# Side-chain replacements in a nanobody against an IraD/Gp25-like protein

The nanobody covered a largely helical surface of its target, an IraD/Gp25-like domain-containing protein from Tessaracoccus. Leucine, phenylalanine and alanine side chains formed a nonpolar patch there, accompanied by histidine, arginine and glutamate. All structures and outcomes described here were computed, and none was measured in a laboratory.

Target sequence: MSIVSRPAPAQPVRAPRQALSLAGAVVETILGRRPLHQLRPHLSGHAFLSLARYVEDPHLRRAAIRRVRSQMPTERAVEASVTLDLDGRALTCVLRLDVRRGAWRCTHLTVLTPLGAVAA

Starting nanobody: ELQLVESGGGLVQAGGSLTVSCAASGRTGIFLVRGWSRQAPGKERELVAVILYSGTIYYADTVKGRFTISRDNAKNTLYLQMNSLKPEDTAMYYCAAVPADSGGKIYWGQGTQVTVSG

The predicted pose of the binder on its target:
């Protein structure tokens, strides 16, 4: 709910370091630079299944991080967007992280416009 | 559309064994990820076991050493062998699959009930 008025400029809400570090670790895992098992306690079941499918896509391992943006839609949630460069194309990795009982977890993850590898 | 149907649930005494199965139909393409989750009454759904296309397997700590996930790709069927069952394993067990061509959508079955008494 918002009150319709001309508000004073709001202070930007910065994502906690714990959440940003986890987002980075998730992206490192997609890029093949971190083993999947290290992420297991920091992901919801849904996010783990999603991350696992990207780990099985060898094309994403060549991608490079170009830009990271984050925002806090609530005081207990972070949404991060990570721009990846793959073979001259830009891909966007979107993550949702939530805090429960003081611990941040990635609860949703998708890479927009990914193409899976052809199975051998 | 991909459909997942679990079967093999039932009532079993503590210390017993049970195998649940998940048959996939409708879409016969490659699955990048398959797995099992469970949900006990009043609790959140918990990921139990995952098998990747590569053959790599992950288990929840609460079931490691007691449960075995396996697959039969020719029959499009996923299995969960559950040994040394405990009352706390009582839950609805759900099968999950992530097809290679789904854009990341996770498909779930309707579940099969496992009840461990004693």
């Amino acid at each position: 709910m918002s009150i319709v008025s001309r508000p004073a400029p709001a202070q930007p809400v910065r994502a906690p370091r714990q959440a940003l570090s986890l987002a980075g670790a998730v992206v490192e895992t997609i890029l093949g630079r971190r083993p999947l098992h290290q992420l297991r306690p920091h992901l919801s079941g849904h996010a783990f299944l999603s991350l696992a499918r990207y780990v099985e896509d060898p094309h994403l391992r060549r991608a490079a991080i170009r830009r990271v943006r984050s925002q806090m839609p609530t005081e207990r949630a972070v949404e991060a967007s990570v721009t990846l460069d793959l073979d001259g194309r830009a891909l966007t990795c979107v993550l949702r992280l939530d805090v429960r009982r003081g611990a941040w977890r990635c609860t949703h993850l998708t890479v927009l416009t990914p193409l899976g590898a052809v199975a051998a | 559309e991909l459909q997942l149907v679990e079967s093999g649930g039932g009532l079993v005494q503590a210390g017993g064994s049970l195998t649940v199965s998940c048959a996939a139909s409708g879409r016969t393409g490659i699955f990048l990820v398959r797995g099992w989750s469970r949900q006990a009454p009043g609790k959140e759904r918990e990921l139990v076991a995952v098998i990747l296309y590569s053959g790599t397997i992950y288990y929840a700590d609460t079931v490691k050493g007691r449960f075995t996930i396996s697959r039969d790709n020719a029959k499009n069927t996923l299995y969960l062998q559950m040994n040394s069952l405990k009352p706390e394993d009582t839950a609805m067990y759900y099968c999950a699959a992530v097809p290679a061509d789904s854009g990341g959508k996770i498909y779930w079955g309707q579940g099969t009930q496992v009840t461990v008494s004693g």

Residues are numbered sequentially along each chain, not by an antibody convention. The nanobody began with contacts from all three binding loops (CDR1, CDR2 and CDR3) and from its framework. Each candidate was made from the parent, meaning the best design up to that point, and was compared with it.

1. V33I in CDR1 was combined with Y53A in CDR2, and predicted binding was much weaker. In the parent, Val33 rested against the target's Ala52 and Arg53, while Tyr53 made a backbone hydrogen bond to the target's Glu56. The candidate could not be placed reliably on the target. The larger isoleucine may have crowded the helix, or losing the aromatic ring may have unsettled CDR2, but the effects could not be separated. Neither replacement was kept.

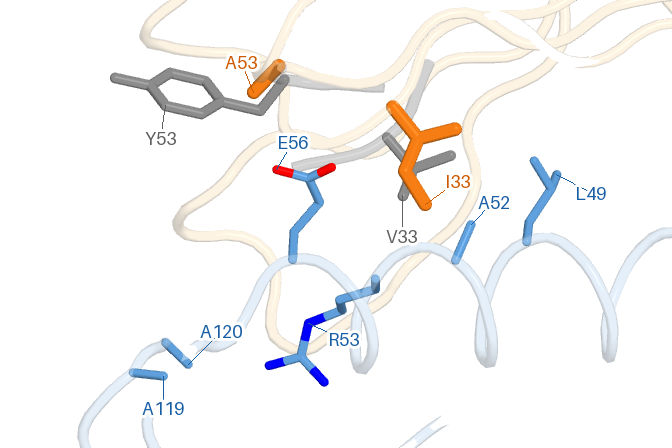
V33I and Y53A are shown with old side chains in gray, new ones in orange and target residues, including Ala52, Arg53 and Glu56, in blue. Dashes in these pictures mark polar contacts in a single prediction; the text counts only contacts that most of the models share.

2. With L32I in CDR1, the candidate was predicted to bind far more weakly and was dropped. Leu32 had lain against the target's Arg53 and Glu56, whereas the isoleucine version had no dependable binding geometry. Isoleucine has the same atoms as leucine but branches closer to the backbone, so the likely problem was its shape or its effect on the loop.

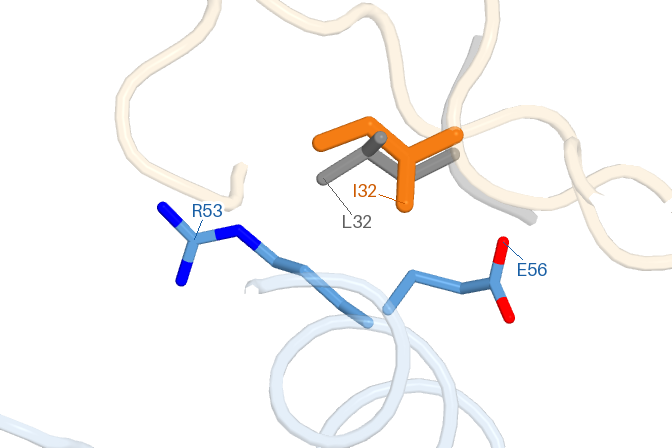
L32I is shown beside the target's Arg53 and Glu56.

3. I106L, in CDR3, was predicted to destabilize the complex severely, so the parent stayed. Ile106 had nestled against His46 and Leu49 on the target's helix, and with leucine the nanobody's placement became uncertain. Both side chains are nonpolar and equal in size, which suggested that the position of the branch mattered here.

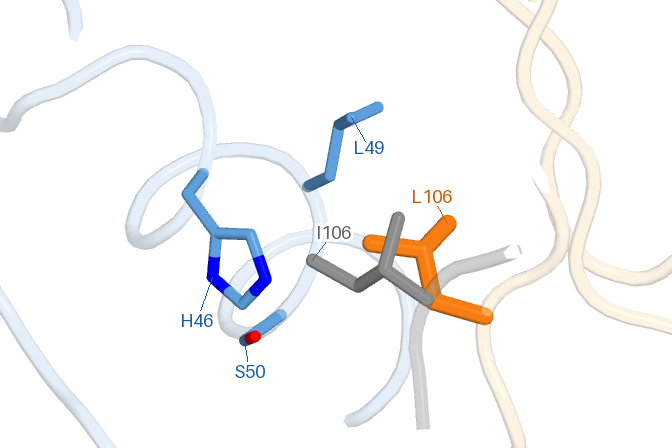
I106L appears with His46, Leu49 and Ser50 of the target.

4. Pairing I30R in CDR1 with Y58H in CDR2 was expected to hurt, and both were set aside. Position 30 made no lasting contact with the target as either isoleucine or arginine. His58 touched the same target residues as Tyr58, namely Leu36, His37 and Phe48. A smaller, more polar ring may have suited this largely nonpolar spot less well, although this candidate alone could not show which replacement was responsible.

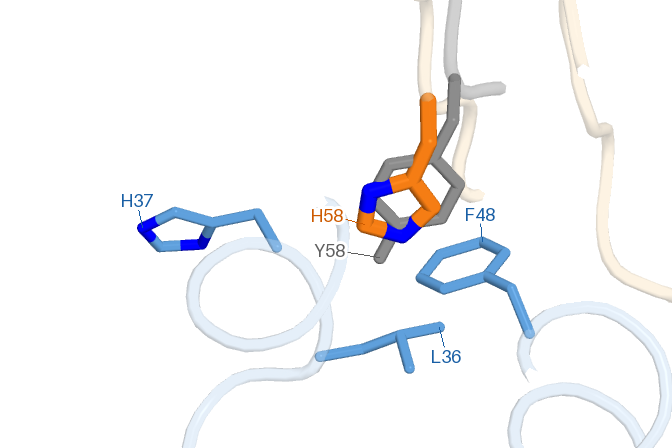
Y58H is drawn with the target's Leu36, His37 and Phe48.

5. Y58M left predicted binding about the same, and the parent was retained. Methionine kept the tyrosine's contacts with the target's Leu36, His37 and Phe48, although the nanobody's Val50 lost touch with the target's Leu49. A flexible nonpolar chain could apparently stand in for the aromatic ring in this parent.

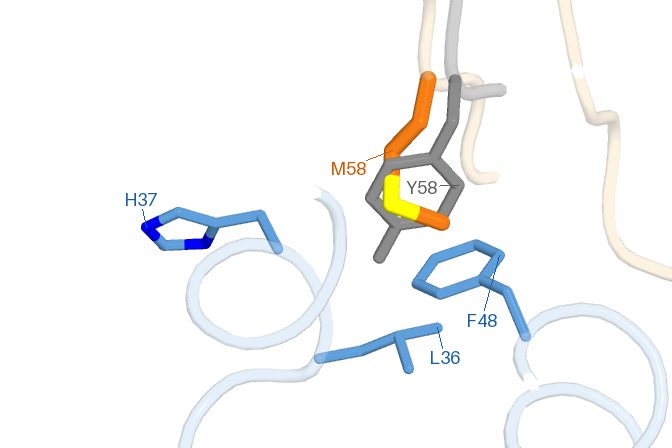
Y58M is shown next to Leu36, His37 and Phe48 of the target.

6. T56K, in CDR2, gave stronger predicted binding, and this candidate became the parent. Neither threonine nor lysine touched the target consistently, so direct contacts did not explain the gain. The added positive charge may have acted at a distance, or the loop's preferred shape may have shifted.

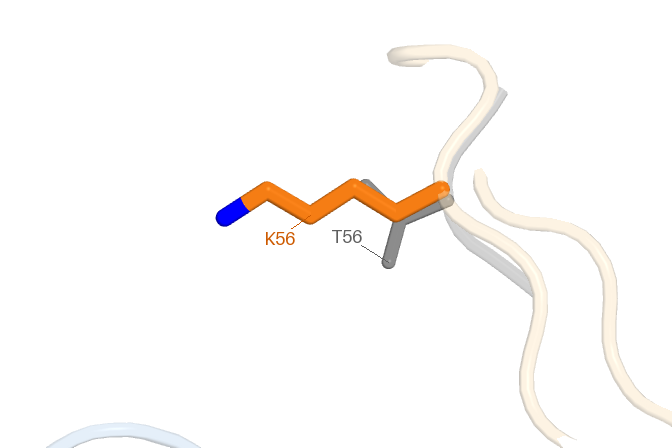
T56K is shown with no target residue near enough to be drawn.

7. After S54V in CDR2, the modelled interface deteriorated sharply, and serine was retained. Ser54 had been hydrogen-bonded to the target's Glu56 through both backbone and side chain, but no trustworthy arrangement emerged with valine. Valine has no hydroxyl to offer a carboxylate, and its branched bulk may also have disturbed the backbone's approach.

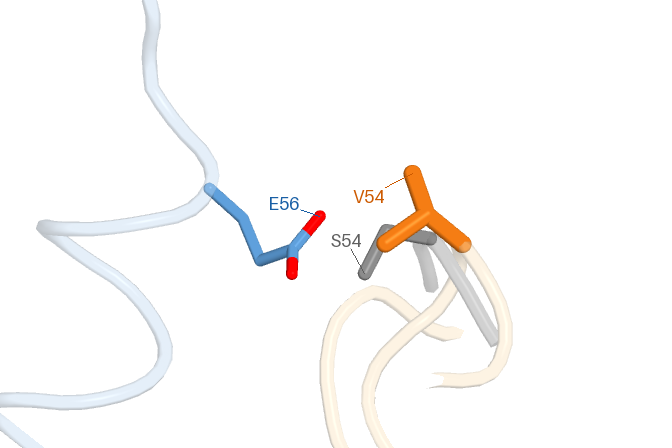
S54V appears beside the target's Glu56.

8. L52I, also in CDR2, weakened predicted binding and was not carried forward. Isoleucine lay against the target's Glu56 as leucine had, but the neighboring Tyr53 of the nanobody lost its backbone hydrogen bond to that glutamate. Branching near the backbone may have nudged the loop. A replacement can thus preserve its own contact while costing a neighbor one.

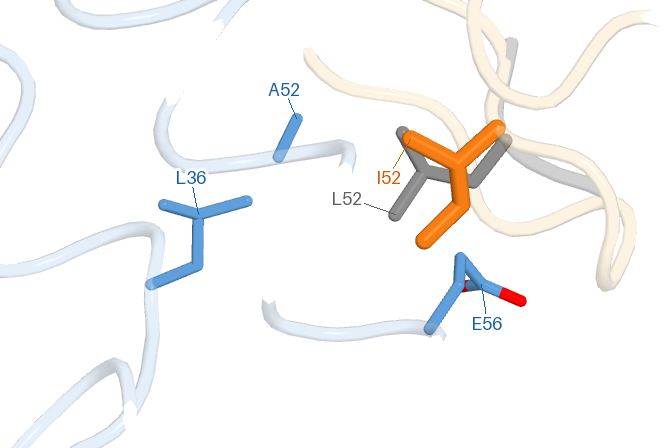
L52I is drawn with the target's Leu36, Ala52 and Glu56.

9. L32D made little difference to predicted binding, so Leu32 stayed. Where leucine had leaned on the target's Arg53 and Glu56, aspartate only grazed Arg53. Elsewhere, the nanobody's Phe31 gained a backbone hydrogen bond to Arg53, and its Leu52 reached the target's Ala52. These adjustments may have offset the lost packing, and a nonpolar side chain was evidently not essential at position 32.

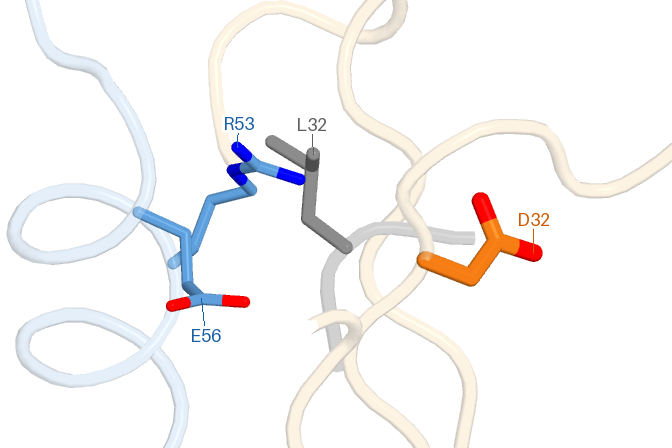
L32D is shown with Arg53 and Glu56 of the target.

10. The I106M candidate was predicted to bind much more weakly and was discarded. It had no convincing position on the target, whereas Ile106 had fitted against the target's His46 and Leu49. Since leucine had also fared badly, nonpolar character alone seemed insufficient. Isoleucine's branch next to the backbone probably suited either this surface or the shape of CDR3.

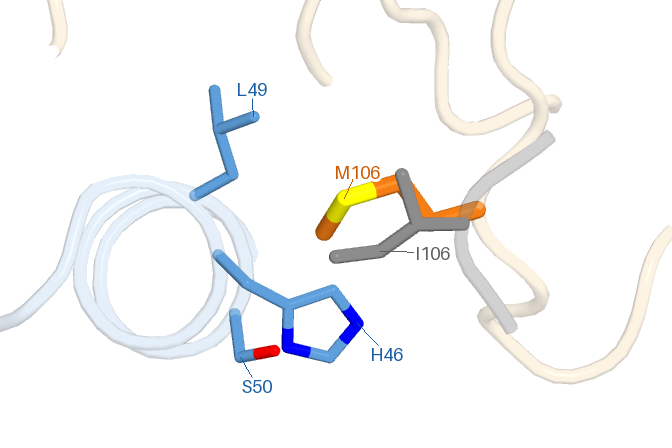
I106M appears alongside the target's His46, Leu49 and Ser50.

11. Y58H, this time alone, was predicted to destabilize the complex, and tyrosine stayed. Histidine still met the target's Leu36 and His37 but no longer reached Phe48, and the nanobody's framework Leu47 lost contact with the target's Gly45. Given that methionine had been tolerated, position 58 appeared to need enough nonpolar surface to sit well against Phe48.

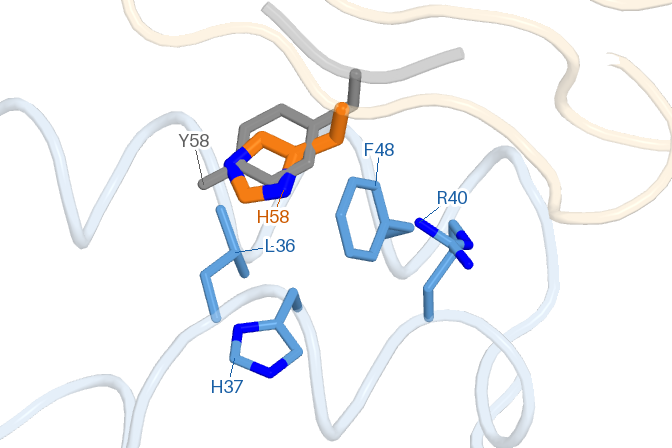
Y58H is drawn among the target's Leu36, His37, Arg40 and Phe48.

12. F31L in CDR1 came together with L52R in CDR2, and the candidate was predicted to bind more tightly, becoming the new parent. Position 31 had no persistent target contact before or after. Arg52 kept leucine's packing against the target's Glu56, added a salt bridge to it and extended to the target's Leu36. The nanobody's Tyr58 gave up Leu36 for packing and a hydrogen bond with the target's Arg40, while its Ala100 gained a backbone hydrogen bond to the target's Arg53. The new charge pair was a plausible source of the gain, but neither replacement was tested alone.

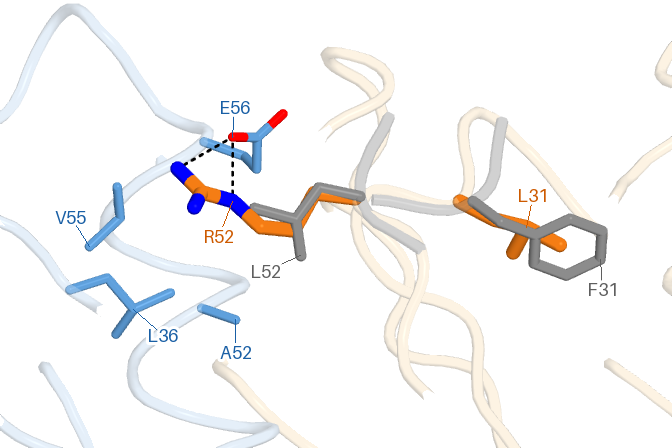
L52R and F31L are shown with the target's Leu36, Ala52, Val55 and Glu56.

13. L32E was expected to hurt greatly and was rejected. Glutamate lay against the target's Arg53 and formed a salt bridge with it, but lacked leucine's contact with Glu56. The nanobody's Arg52 picked up the target's Val55, while its Tyr53 lost the backbone hydrogen bond to Glu56. Aspartate had been tolerated in an earlier parent, so charge alone was an unlikely cause. The longer glutamate may have disturbed the network around Glu56 by more than its salt bridge repaid.

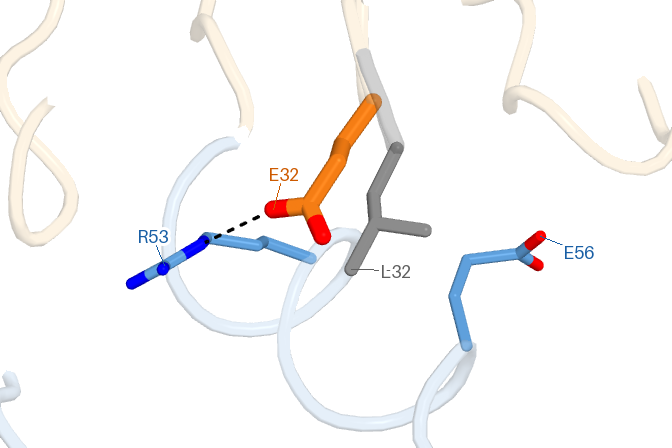
L32E appears next to the target's Arg53 and Glu56.

14. With R52Y, predicted binding was far weaker, and the parent kept arginine. Arg52 had touched the target's Leu36 and paired with its Glu56, whereas the tyrosine candidate could not be positioned with any certainty. Tyrosine cannot supply the positive charge, and its rigid ring may have fitted poorly in a space that had accepted both leucine and arginine.

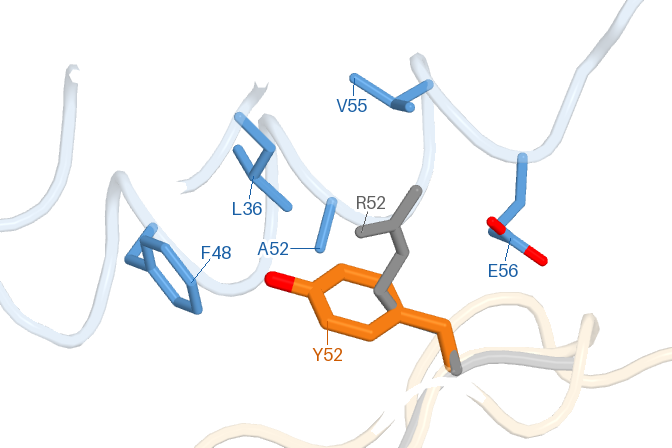
R52Y is laid onto the parent's pose, with the target's Leu36, Phe48, Ala52, Val55 and Glu56 drawn.

15. A100S, in CDR3, improved the modelled interface and was carried into the parent. Serine made the same backbone hydrogen bond to the target's Arg53 as alanine had, so the contacts left the gain unexplained. A small polar side chain might have steadied the loop or been better suited to the surrounding water.

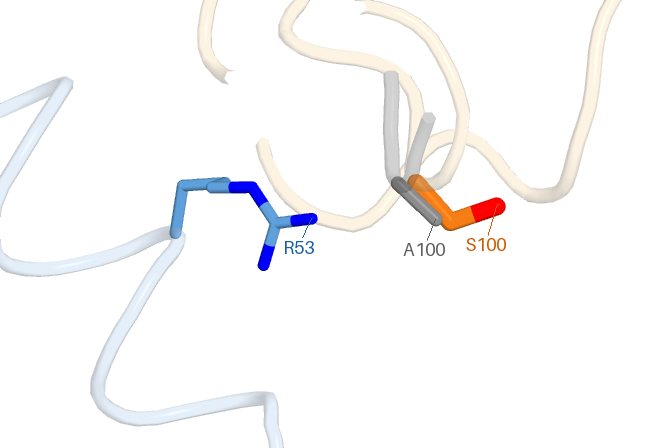
A100S is shown beside the target's Arg53.

16. L32Q and Y58D together were predicted to destabilize the complex greatly, and neither was adopted. Gln32 traded leucine's packing against the target's Arg53 and Glu56 for a hydrogen bond to Arg53. Asp58 still touched the target's Phe48 but lost tyrosine's hold on Arg40. The nanobody's Ser100 also lost its backbone bond to Arg53, although its Arg52 gained contact with the target's Ala52. A short, charged side chain beside Phe48 was plausibly costly, but either replacement could have driven the decline.

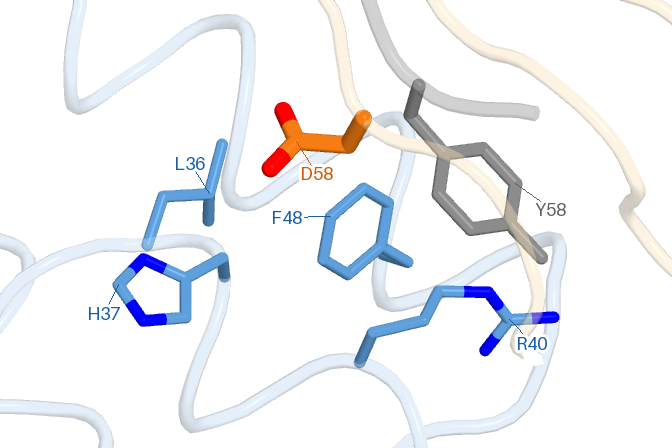
Y58D is drawn with Leu36, His37, Arg40 and Phe48 of the target.

The best design overall was candidate 15, which carried F31L, L52R, T56K and A100S. It was predicted to bind far more tightly than the starting nanobody, and its interface was modelled with confidence.

Final nanobody: ELQLVESGGGLVQAGGSLTVSCAASGRTGILLVRGWSRQAPGKERELVAVIRYSGKIYYADTVKGRFTISRDNAKNTLYLQMNSLKPEDTAMYYCAAVPSDSGGKIYWGQGTQVTVSG

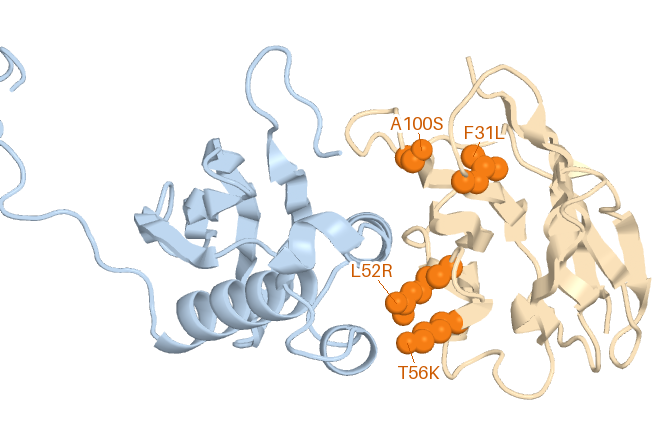
The whole final complex is shown with the target in pale blue, the nanobody in pale orange and the side chains that differ from the start as orange spheres.

Taken together, the predictions favored a binder that surrounded the target's Glu56 with partners from CDR2: a long, positive arginine at 52, a backbone hydrogen bond from 53 and a small hydroxyl-bearing serine at 54. The target's Arg53 was met by the nanobody's Leu32, Val33 and Val98 and by the backbone at 100, where serine was preferred to alanine. Lysine was favored over threonine at 56 without any steady contact.

The target's Phe48 and Leu49 were covered by the nanobody's Leu47, Val50, Tyr58, Ile106 and Trp108, and its framework Glu44 paired with the target's Arg100. Of these nanobody positions, only 58 and 106 were varied. The predictions favored isoleucine specifically at 106 and a sizeable, mostly nonpolar side chain at 58, where tyrosine could also hydrogen-bond to the target's Arg40.

The replacements to avoid, by these predictions, were isoleucine or glutamate at 32, isoleucine or tyrosine at 52, valine at 54, histidine at 58, and leucine or methionine at 106. Even exchanges between leucine and isoleucine were disfavored wherever they were tried, suggesting that this surface rewarded side-chain shape as well as chemical type.